Designing a minibinder against a cyclin N-terminal domain protein

The target was a cyclin N-terminal domain-containing protein from Mucoromycotina.

Target sequence: MFATVSSKSPEALLSFTTNTATTLLPINNNNRRKMYNKYRYNNRQLPPLNEFIANVFKRSKLSPCVCLVSLIYLQRLKSCLPSHACGQVDTPYRLFLAAILTASKFLSETGTCLTSQAMVVMTDYAYSSKDINMMERSFLGLIKYNLFVNVEAIKDYLAIHGKVLEMDLIEEI

Starting binder: SEEEILKEARFIFIELLFYGGGKDKEKMKKSVEEFLKKLENSKENSEEIEEAKEFARDFLEYLS

Predicted complex (target, then binder):
């Protein structure tokens, strides 16, 4: 599958992606402050999620199509999660990384993340290659048979979210 | 049955995805060890069962 999508606002894409990763698990508002304070992990500090995602987008130079496919994967993953699963401090970060890495590999004809080692560098060593490999394998185990994304899936997703994302399908090839 | 074993594998994959050092490591390790034992006792040798075994072994190594 090859499709061309436009992204008129990198800020809209960043904001939507941040919200999607944050809300994938039911996290009550009383725990949001605790989750922020627990972003610090063994003297390694995770930046706020939106800054983390912005840095990965900047450093990876992923196409809007890869980013969109990752959002579709996160939507698909939600149907596989147990109800009210308790998130860890860094669960939104792990969900984002797993989805974007899987999407980049599915669409591998573009300038995508090449290896888990590249992701280690892009995340400022917040995650080891072992961490990233386990995220990827878990994600694949949950959705592996449902990785195919065709133009219809993209059209359906954009019909619902395209205005907020400020994204449009331009042309399919 | 293979279907029941693979259904349990989905729960293990979820634990792998969410592990970030805040969960009870020893409880998770025990759960994965019990699951791996079920897989090894299975007479099924499908690609899915072998993948689940490999994930379980890798998860145990990761937790070490």
């Amino acid at each position: 599958m090859f499709a061309t999508v436009s992204s008129k606002s990198p800020e809209a894409l960043l904001s939507f992606t941040t919200n999607t990763a944050t809300t994938l698990l039911p996290i009550n508002n009383n725990n949001r402050r605790k989750m922020y304070n627990k972003y610090r992990y063994n003297n390694r500090q995770l930046p706020p999620l939106n800054e983390f995602i912005a840095n990965v987008f900047k450093r990876s130079k992923l196409s809007p199509c890869v980013c969109l496919v990752s959002l579709i994967y996160l939507q698909r993953l939600k149907s596989c999660l147990p109800s009210h699963a308790c998130g860890q401090v860094d669960t939104p970060y792990r969900l984002f990384l797993a989805a974007i890495l899987t999407a980049s590999k599915f669409l591998s004809e573009t300038g995508t993340c090449l290896t888990s080692q590249a992701m280690v560098v892009m995340t400022d060593y917040a995650y080891s290659s072992k961490d990233i490999n386990m995220m990827e394998r878990s994600f694949l185990g949950l959705i592996k048979y449902n990785l195919f994304v065709n133009v219809e899936a993209i059209k359906d997703y954009l019909a619902i979210h395209g205005k907020v994302l400020e994204m449009d399908l331009i042309e399919e090839i | 049955s293979e279907e029941e074993i693979l259904k349990e594998a989905r729960f293990i994959f979820i634990e792998l995805l969410f592990y970030g050092g805040g969960k009870d490591k020893e409880k998770m390790k025990k759960s994965v060890e019990e699951f791996l034992k079920k897989l090894e006792n299975s007479k099924e040798n499908s690609e899915e069962i072998e993948e689940a075994k490999e994930f379980a072994r890798d998860f145990l190594e990761y937790l070490s």

All structures and outcomes here were computed predictions of the interface, not measurements.

1. The first variant put asparagine in place of the binder's Glu54, which grazed the target's Arg137. In the prediction, it looked like a wash, so the starting design remained the template, the best design so far. Asn54 also only brushed Arg137, suggesting that the charge mattered little.

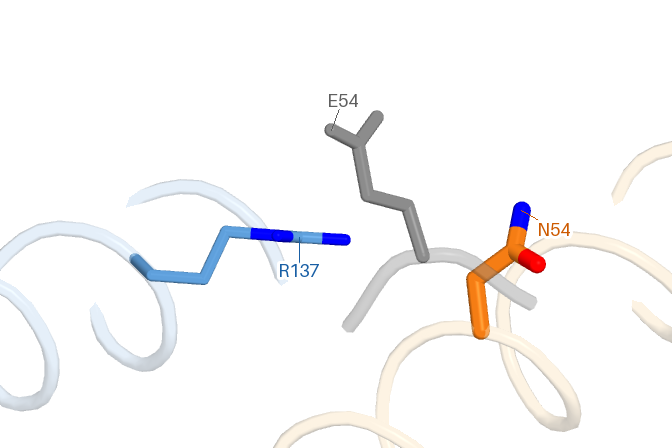
Asparagine in place of Glu54 beside the target's Arg137, with the old side chain gray, the new one orange and target residues blue. Dashes in these pictures mark polar contacts in a single prediction; the description keeps to bonds found in a majority of the models.

2. Arginine came in place of Leu16, tyrosine of Phe18, glutamate of Asp58 and phenylalanine of Tyr62. On the target, Leu16 had touched Met134; Phe18, Leu25, Leu81, Thr91 and Leu95; Asp58, Arg137; and Tyr62, Lys130, Asp131 and Met134. The computed verdict was detrimental. No reliable pose emerged, leaving the cause unclear.

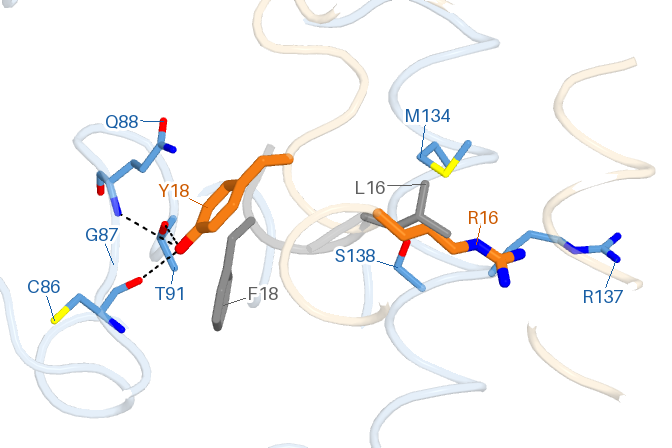
Tyr18 and Arg16, with target residues including Thr91 and Met134.

3. Threonine went in place of Arg10, isoleucine of Phe13, and valine of both Leu17 and Phe55. Arg10 had been peripheral, while the others lay against the target's Gly141 and Leu142 (Phe13), Leu95, Met135 and Ser138 (Leu17), and Arg137 (Phe55). These swaps were predicted to weaken binding. The placement was uncertain, though smaller side chains may have underfilled the interface.

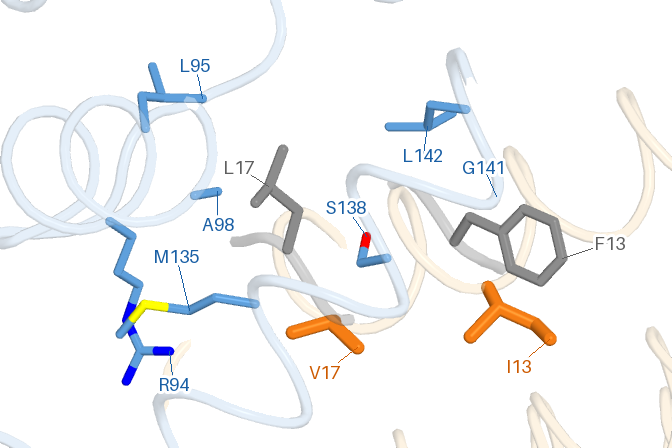
Val17 and Ile13 laid onto the earlier pose, near the target's Leu95, Met135 and Leu142.

4. This variant had methionine in place of Phe18, asparagine of Gly20, proline of Lys23 and serine of Glu54. Only Phe18, in its largely hydrophobic patch, had made substantial contact. The modelled complex was about as stable as before. Met18 moved to the target's Cys86, Gly87, Gln88 and Thr91, and the binder's Glu51 gained a salt bridge to Arg137, perhaps offsetting the lost packing.

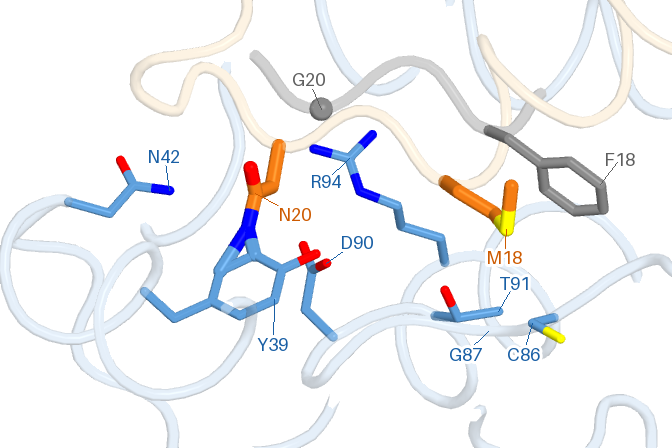
Met18 and Asn20, with target residues including Cys86, Thr91 and Arg94.

5. Alanine stood in place of Tyr19, proline of Gly21, tyrosine of Phe55 and lysine of Tyr62. Tyr19 had made a backbone hydrogen bond with the target's Arg94, Gly21 had been free, and Phe55 and Tyr62 had met the target's Lys130–Arg137 stretch. The variant was expected to bind less avidly than the template. Without a trustworthy pose, no swap could be blamed.

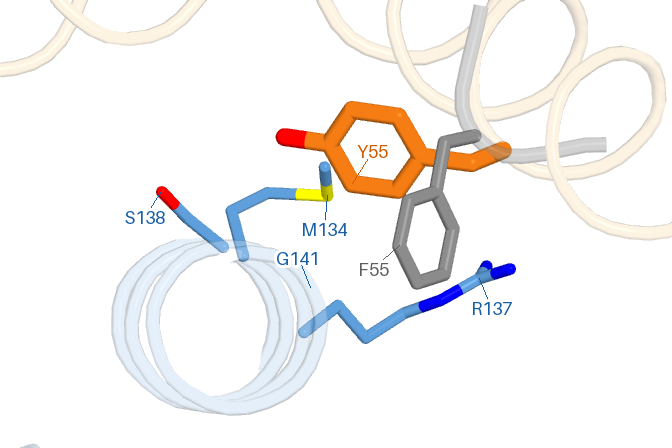
Tyr55 laid onto the earlier pose, near the target's Met134 and Arg137.

6. Next came tryptophan in place of Phe13, phenylalanine of Tyr19, and glutamate of both Lys23 and Asp58. Their target partners had been Gly141 and Leu142, Arg94, Gln88 (faintly) and Arg137, respectively. Predicted affinity held steady. The binder shifted and Phe19 met Gln88, but Trp13 and Glu58 kept their partners, probably because each preserved the old chemistry.

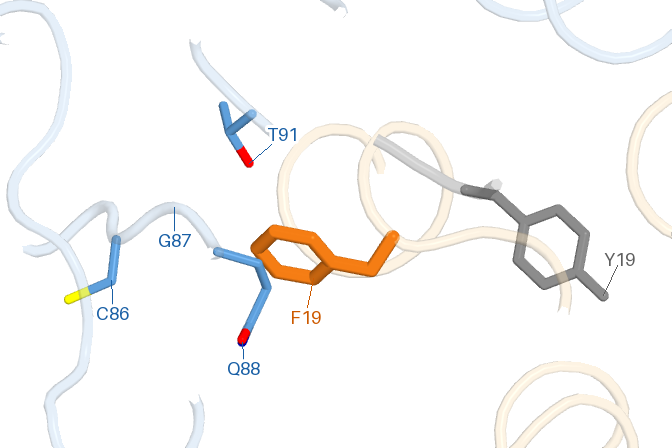
Phe19 near the target's Gln88 and Thr91, with the old binder laid onto the new pose.

7. Aspartate was tried in place of Glu54, at the fringe of the target's Arg137. Honestly, the modelled change looked negligible. Asp54 barely reached Arg137 either, again suggesting a marginal position.

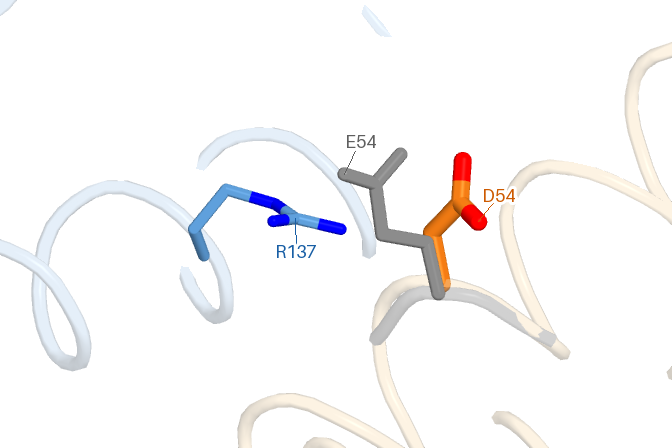
Asp54 beside the target's Arg137.

8. Phenylalanine went in place of Ile14, which rested in the first helix against the target's Leu81, Pro82 and Leu142. The computed verdict was beneficial, and this became the template. The binder shifted, with Phe14 meeting Leu77, Leu81 and Leu142 and making a backbone hydrogen bond with Ser138. The larger ring probably filled this leucine-lined pocket better, outweighing the packing lost by the binder's Phe13 and Leu16.

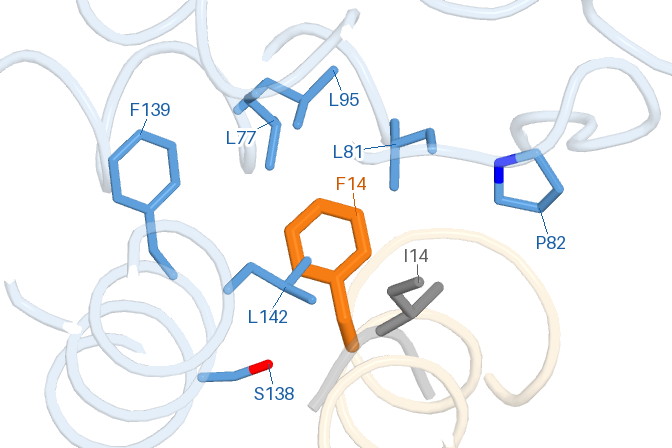
Phe14 among the target's Leu77, Leu81 and Leu142.

9. Methionine came in place of Phe14, histidine of Gly22, and isoleucine of both Lys23 and Tyr62. Phe14 had occupied the leucine pocket, the two loop residues had touched little or nothing, and Tyr62 had hydrogen-bonded to the target's Asp131. Predicted binding fell sharply. Met14 reached only the target's Pro82 and Ala85, and Ile62 lost Asp131. A new bond from His22 to the target's Asp90 apparently could not compensate.

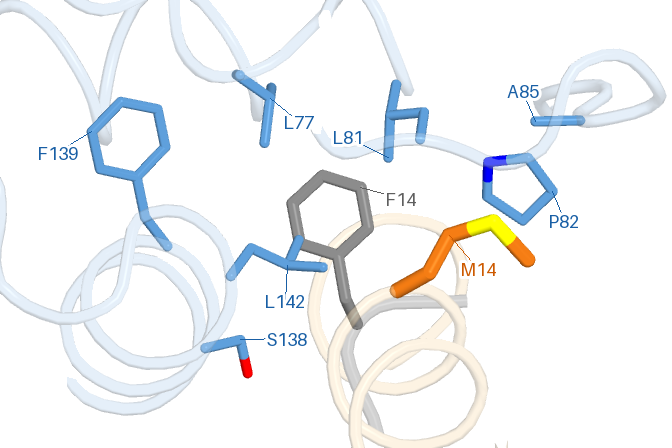
Met14 with the target's Leu81, Pro82 and Ala85.

10. This variant carried proline in place of Glu3, alanine of Phe14, serine of Gly22 and tyrosine of Phe55. Glu3 and Gly22 had no steady partners, Phe14 had sat in its pocket, and Phe55 had covered the target's Met134, Arg137 and Ser138. The modelled complex was less stable. Ala14 touched only the target's Leu142, a plausible cause, although Tyr55 gained a hydrogen bond to its Tyr145.

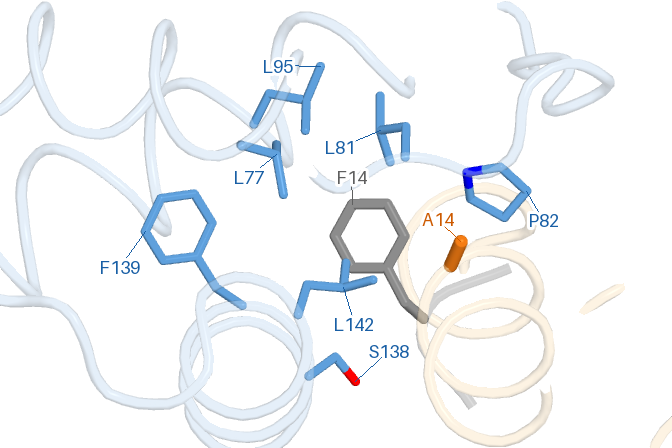
Ala14 with the target's Leu77, Leu81 and Leu142.

11. Glutamate went in place of Phe11, which skimmed the target's Leu142. The variant was expected to bind less avidly than the template. Glu11 found no steady partner, and the binder shifted, costing Phe14 its links to the target's Leu77 and Ser138. The harm therefore seemed indirect and tied to this pose.

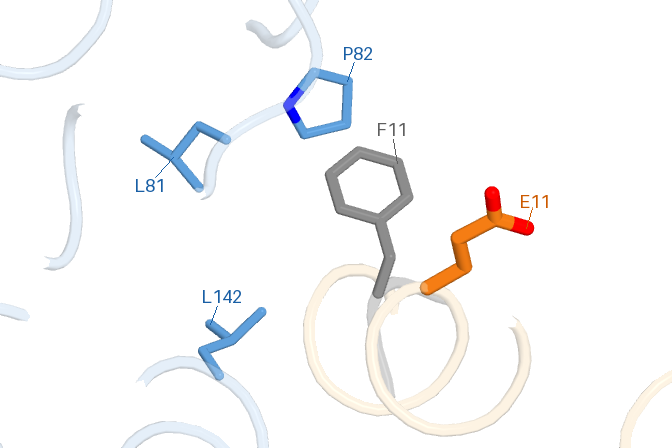
Glu11 near the target's Leu81, Pro82 and Leu142.

12. Isoleucine stood in place of Phe11, tyrosine of Phe13, methionine of Phe14 and phenylalanine of Tyr62. The first two had grazed the target, while Phe14 held the pocket and Tyr62 bonded to the target's Asp131. Predicted affinity declined steeply, and no dependable pose was found. As in variant 9, both the pocket's ring and the Tyr62 hydroxyl were gone, so their effects could not be separated.

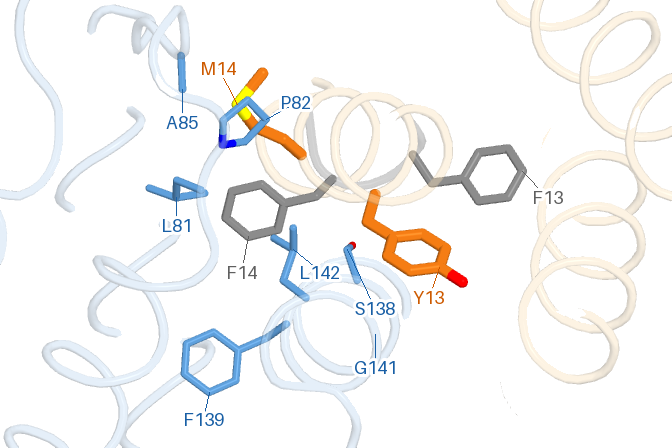
Met14 and Tyr13, with target residues including Leu81, Ser138 and Leu142.

13. Methionine came in place of both Leu16 and Phe55, threonine of Phe18 and serine of Gly20. Leu16 and Gly20 had made little or no contact. Phe18 had engaged the target's Thr91, Arg94, Leu95, Ala98 and Met135, and Phe55 its Met134, Arg137 and Ser138. The prediction looked like a large improvement, and all four swaps entered the template. In a shifted pose, Met16 met the target's Met134, Thr18 its Thr91 and Met55 its Arg137, while Ser20 hydrogen-bonded to its Asp90. Shedding bulk may have let the binder settle better, but no swap was isolated.

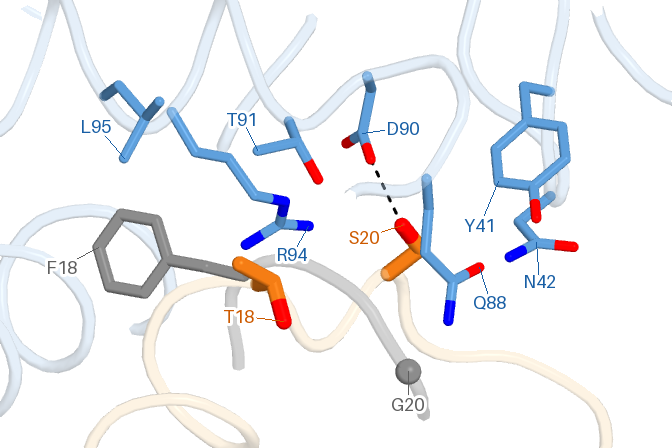
Thr18 and Ser20 near the target's Asp90, Thr91 and Arg94.

14. Glutamate was again put in place of Phe11, which now leaned on the target's Pro82. The computed verdict was inconsequential, and the template stayed. Glu11 kept that contact, suggesting that this pose, unlike the earlier one, did not rely on the ring.

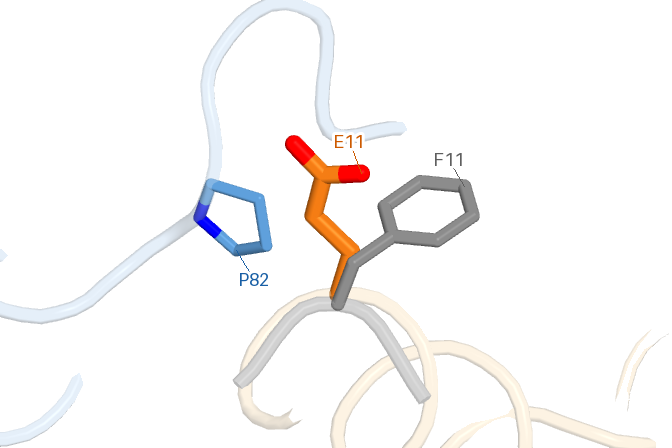
Glu11 beside the target's Pro82.

15. Lysine went in place of Arg10, glutamate of Phe11, and isoleucine of both Phe13 and Leu60. Arg10 had sat near the target's like-charged Lys144, Phe11 on its Pro82, and Phe13 on its Gly141 and Leu142; Leu60 had no partner. Predicted binding strengthened, making this the template. Lys10 hydrogen-bonded to the backbone of the target's Cys80 and lay along Leu81 and Pro82, while Ile13 added the target's Ser138. Relieved repulsion and closer packing were plausible, unseparated causes.

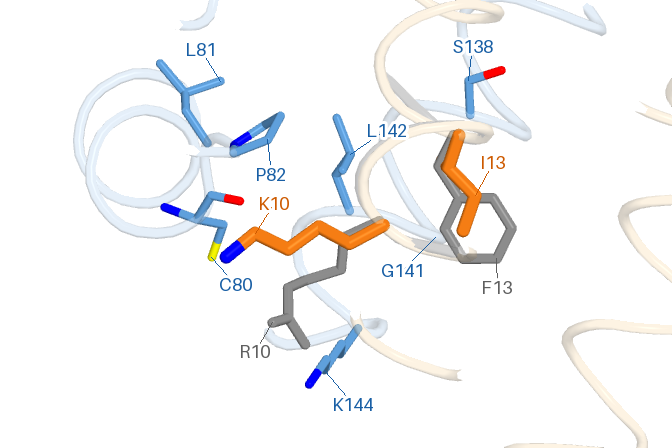
Lys10 and Ile13, with target residues including Cys80, Leu142 and Lys144.

16. Valine was put in place of Phe59, which pressed from the third helix on the target's Met134. The modelled complex was less stable. Val59 hardly reached Met134, the binder's Glu51 lost its salt bridge to the target's Arg137, and Met55 left the target's Gly141. The ring probably helped seat this helix.

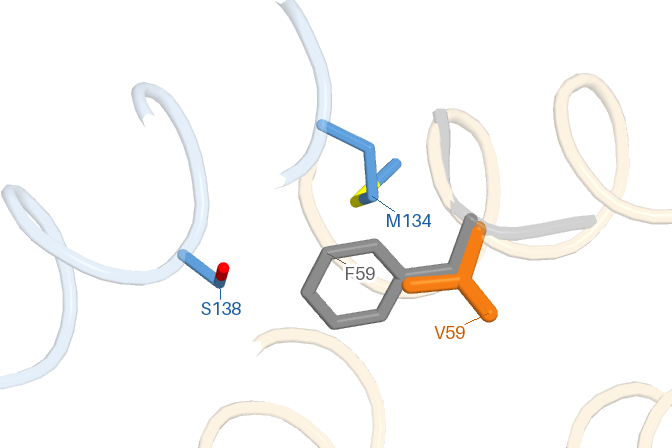
Val59 with the target's Met134 and Ser138.

Variant 15 was the best overall, predicted to bind far better than the start. It carried Lys10, Glu11, Ile13, Phe14, Met16, Thr18, Ser20, Met55 and Ile60.

Final binder: SEEEILKEAKEIIFEMLTYSGGKDKEKMKKSVEEFLKKLENSKENSEEIEEAKEMARDFIEYLS

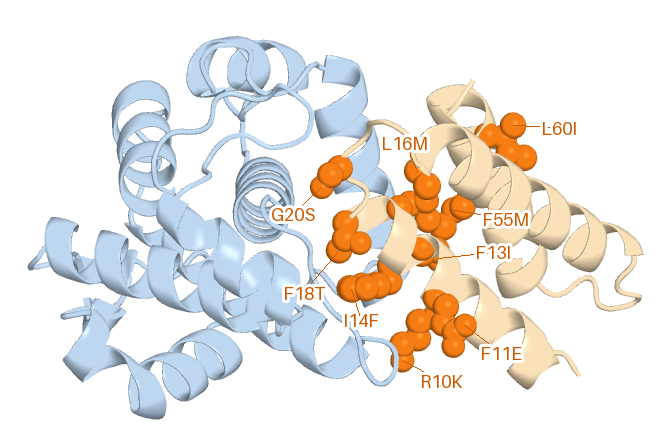
The final complex, target pale blue and binder pale orange, with changed side chains as orange spheres.

The predictions favored a hydrophobic first helix, with Ile13, Phe14 and Leu17 covering the target's patch around Leu81, Leu95 and Leu142. The ring at binder position 14 had the clearest support. Around this core, they favored Lys10 reaching the target's Cys80 backbone, and small polar Thr18 and Ser20 by its Thr91 and Asp90, although these arrived alongside other swaps.

On the third helix, the favored design paired acidic Glu51 and Asp58 with the target's Arg137, and set Phe59 and Tyr62 against its Met134, with Tyr62 also bonding to its Asp131. Binder position 54 mattered little, and position 11 depended on the pose. The predictions argued against shrinking Phe14 or Phe59 and, more tentatively, against replacing Leu17 or Tyr62 or placing positive charge near the target's Lys144.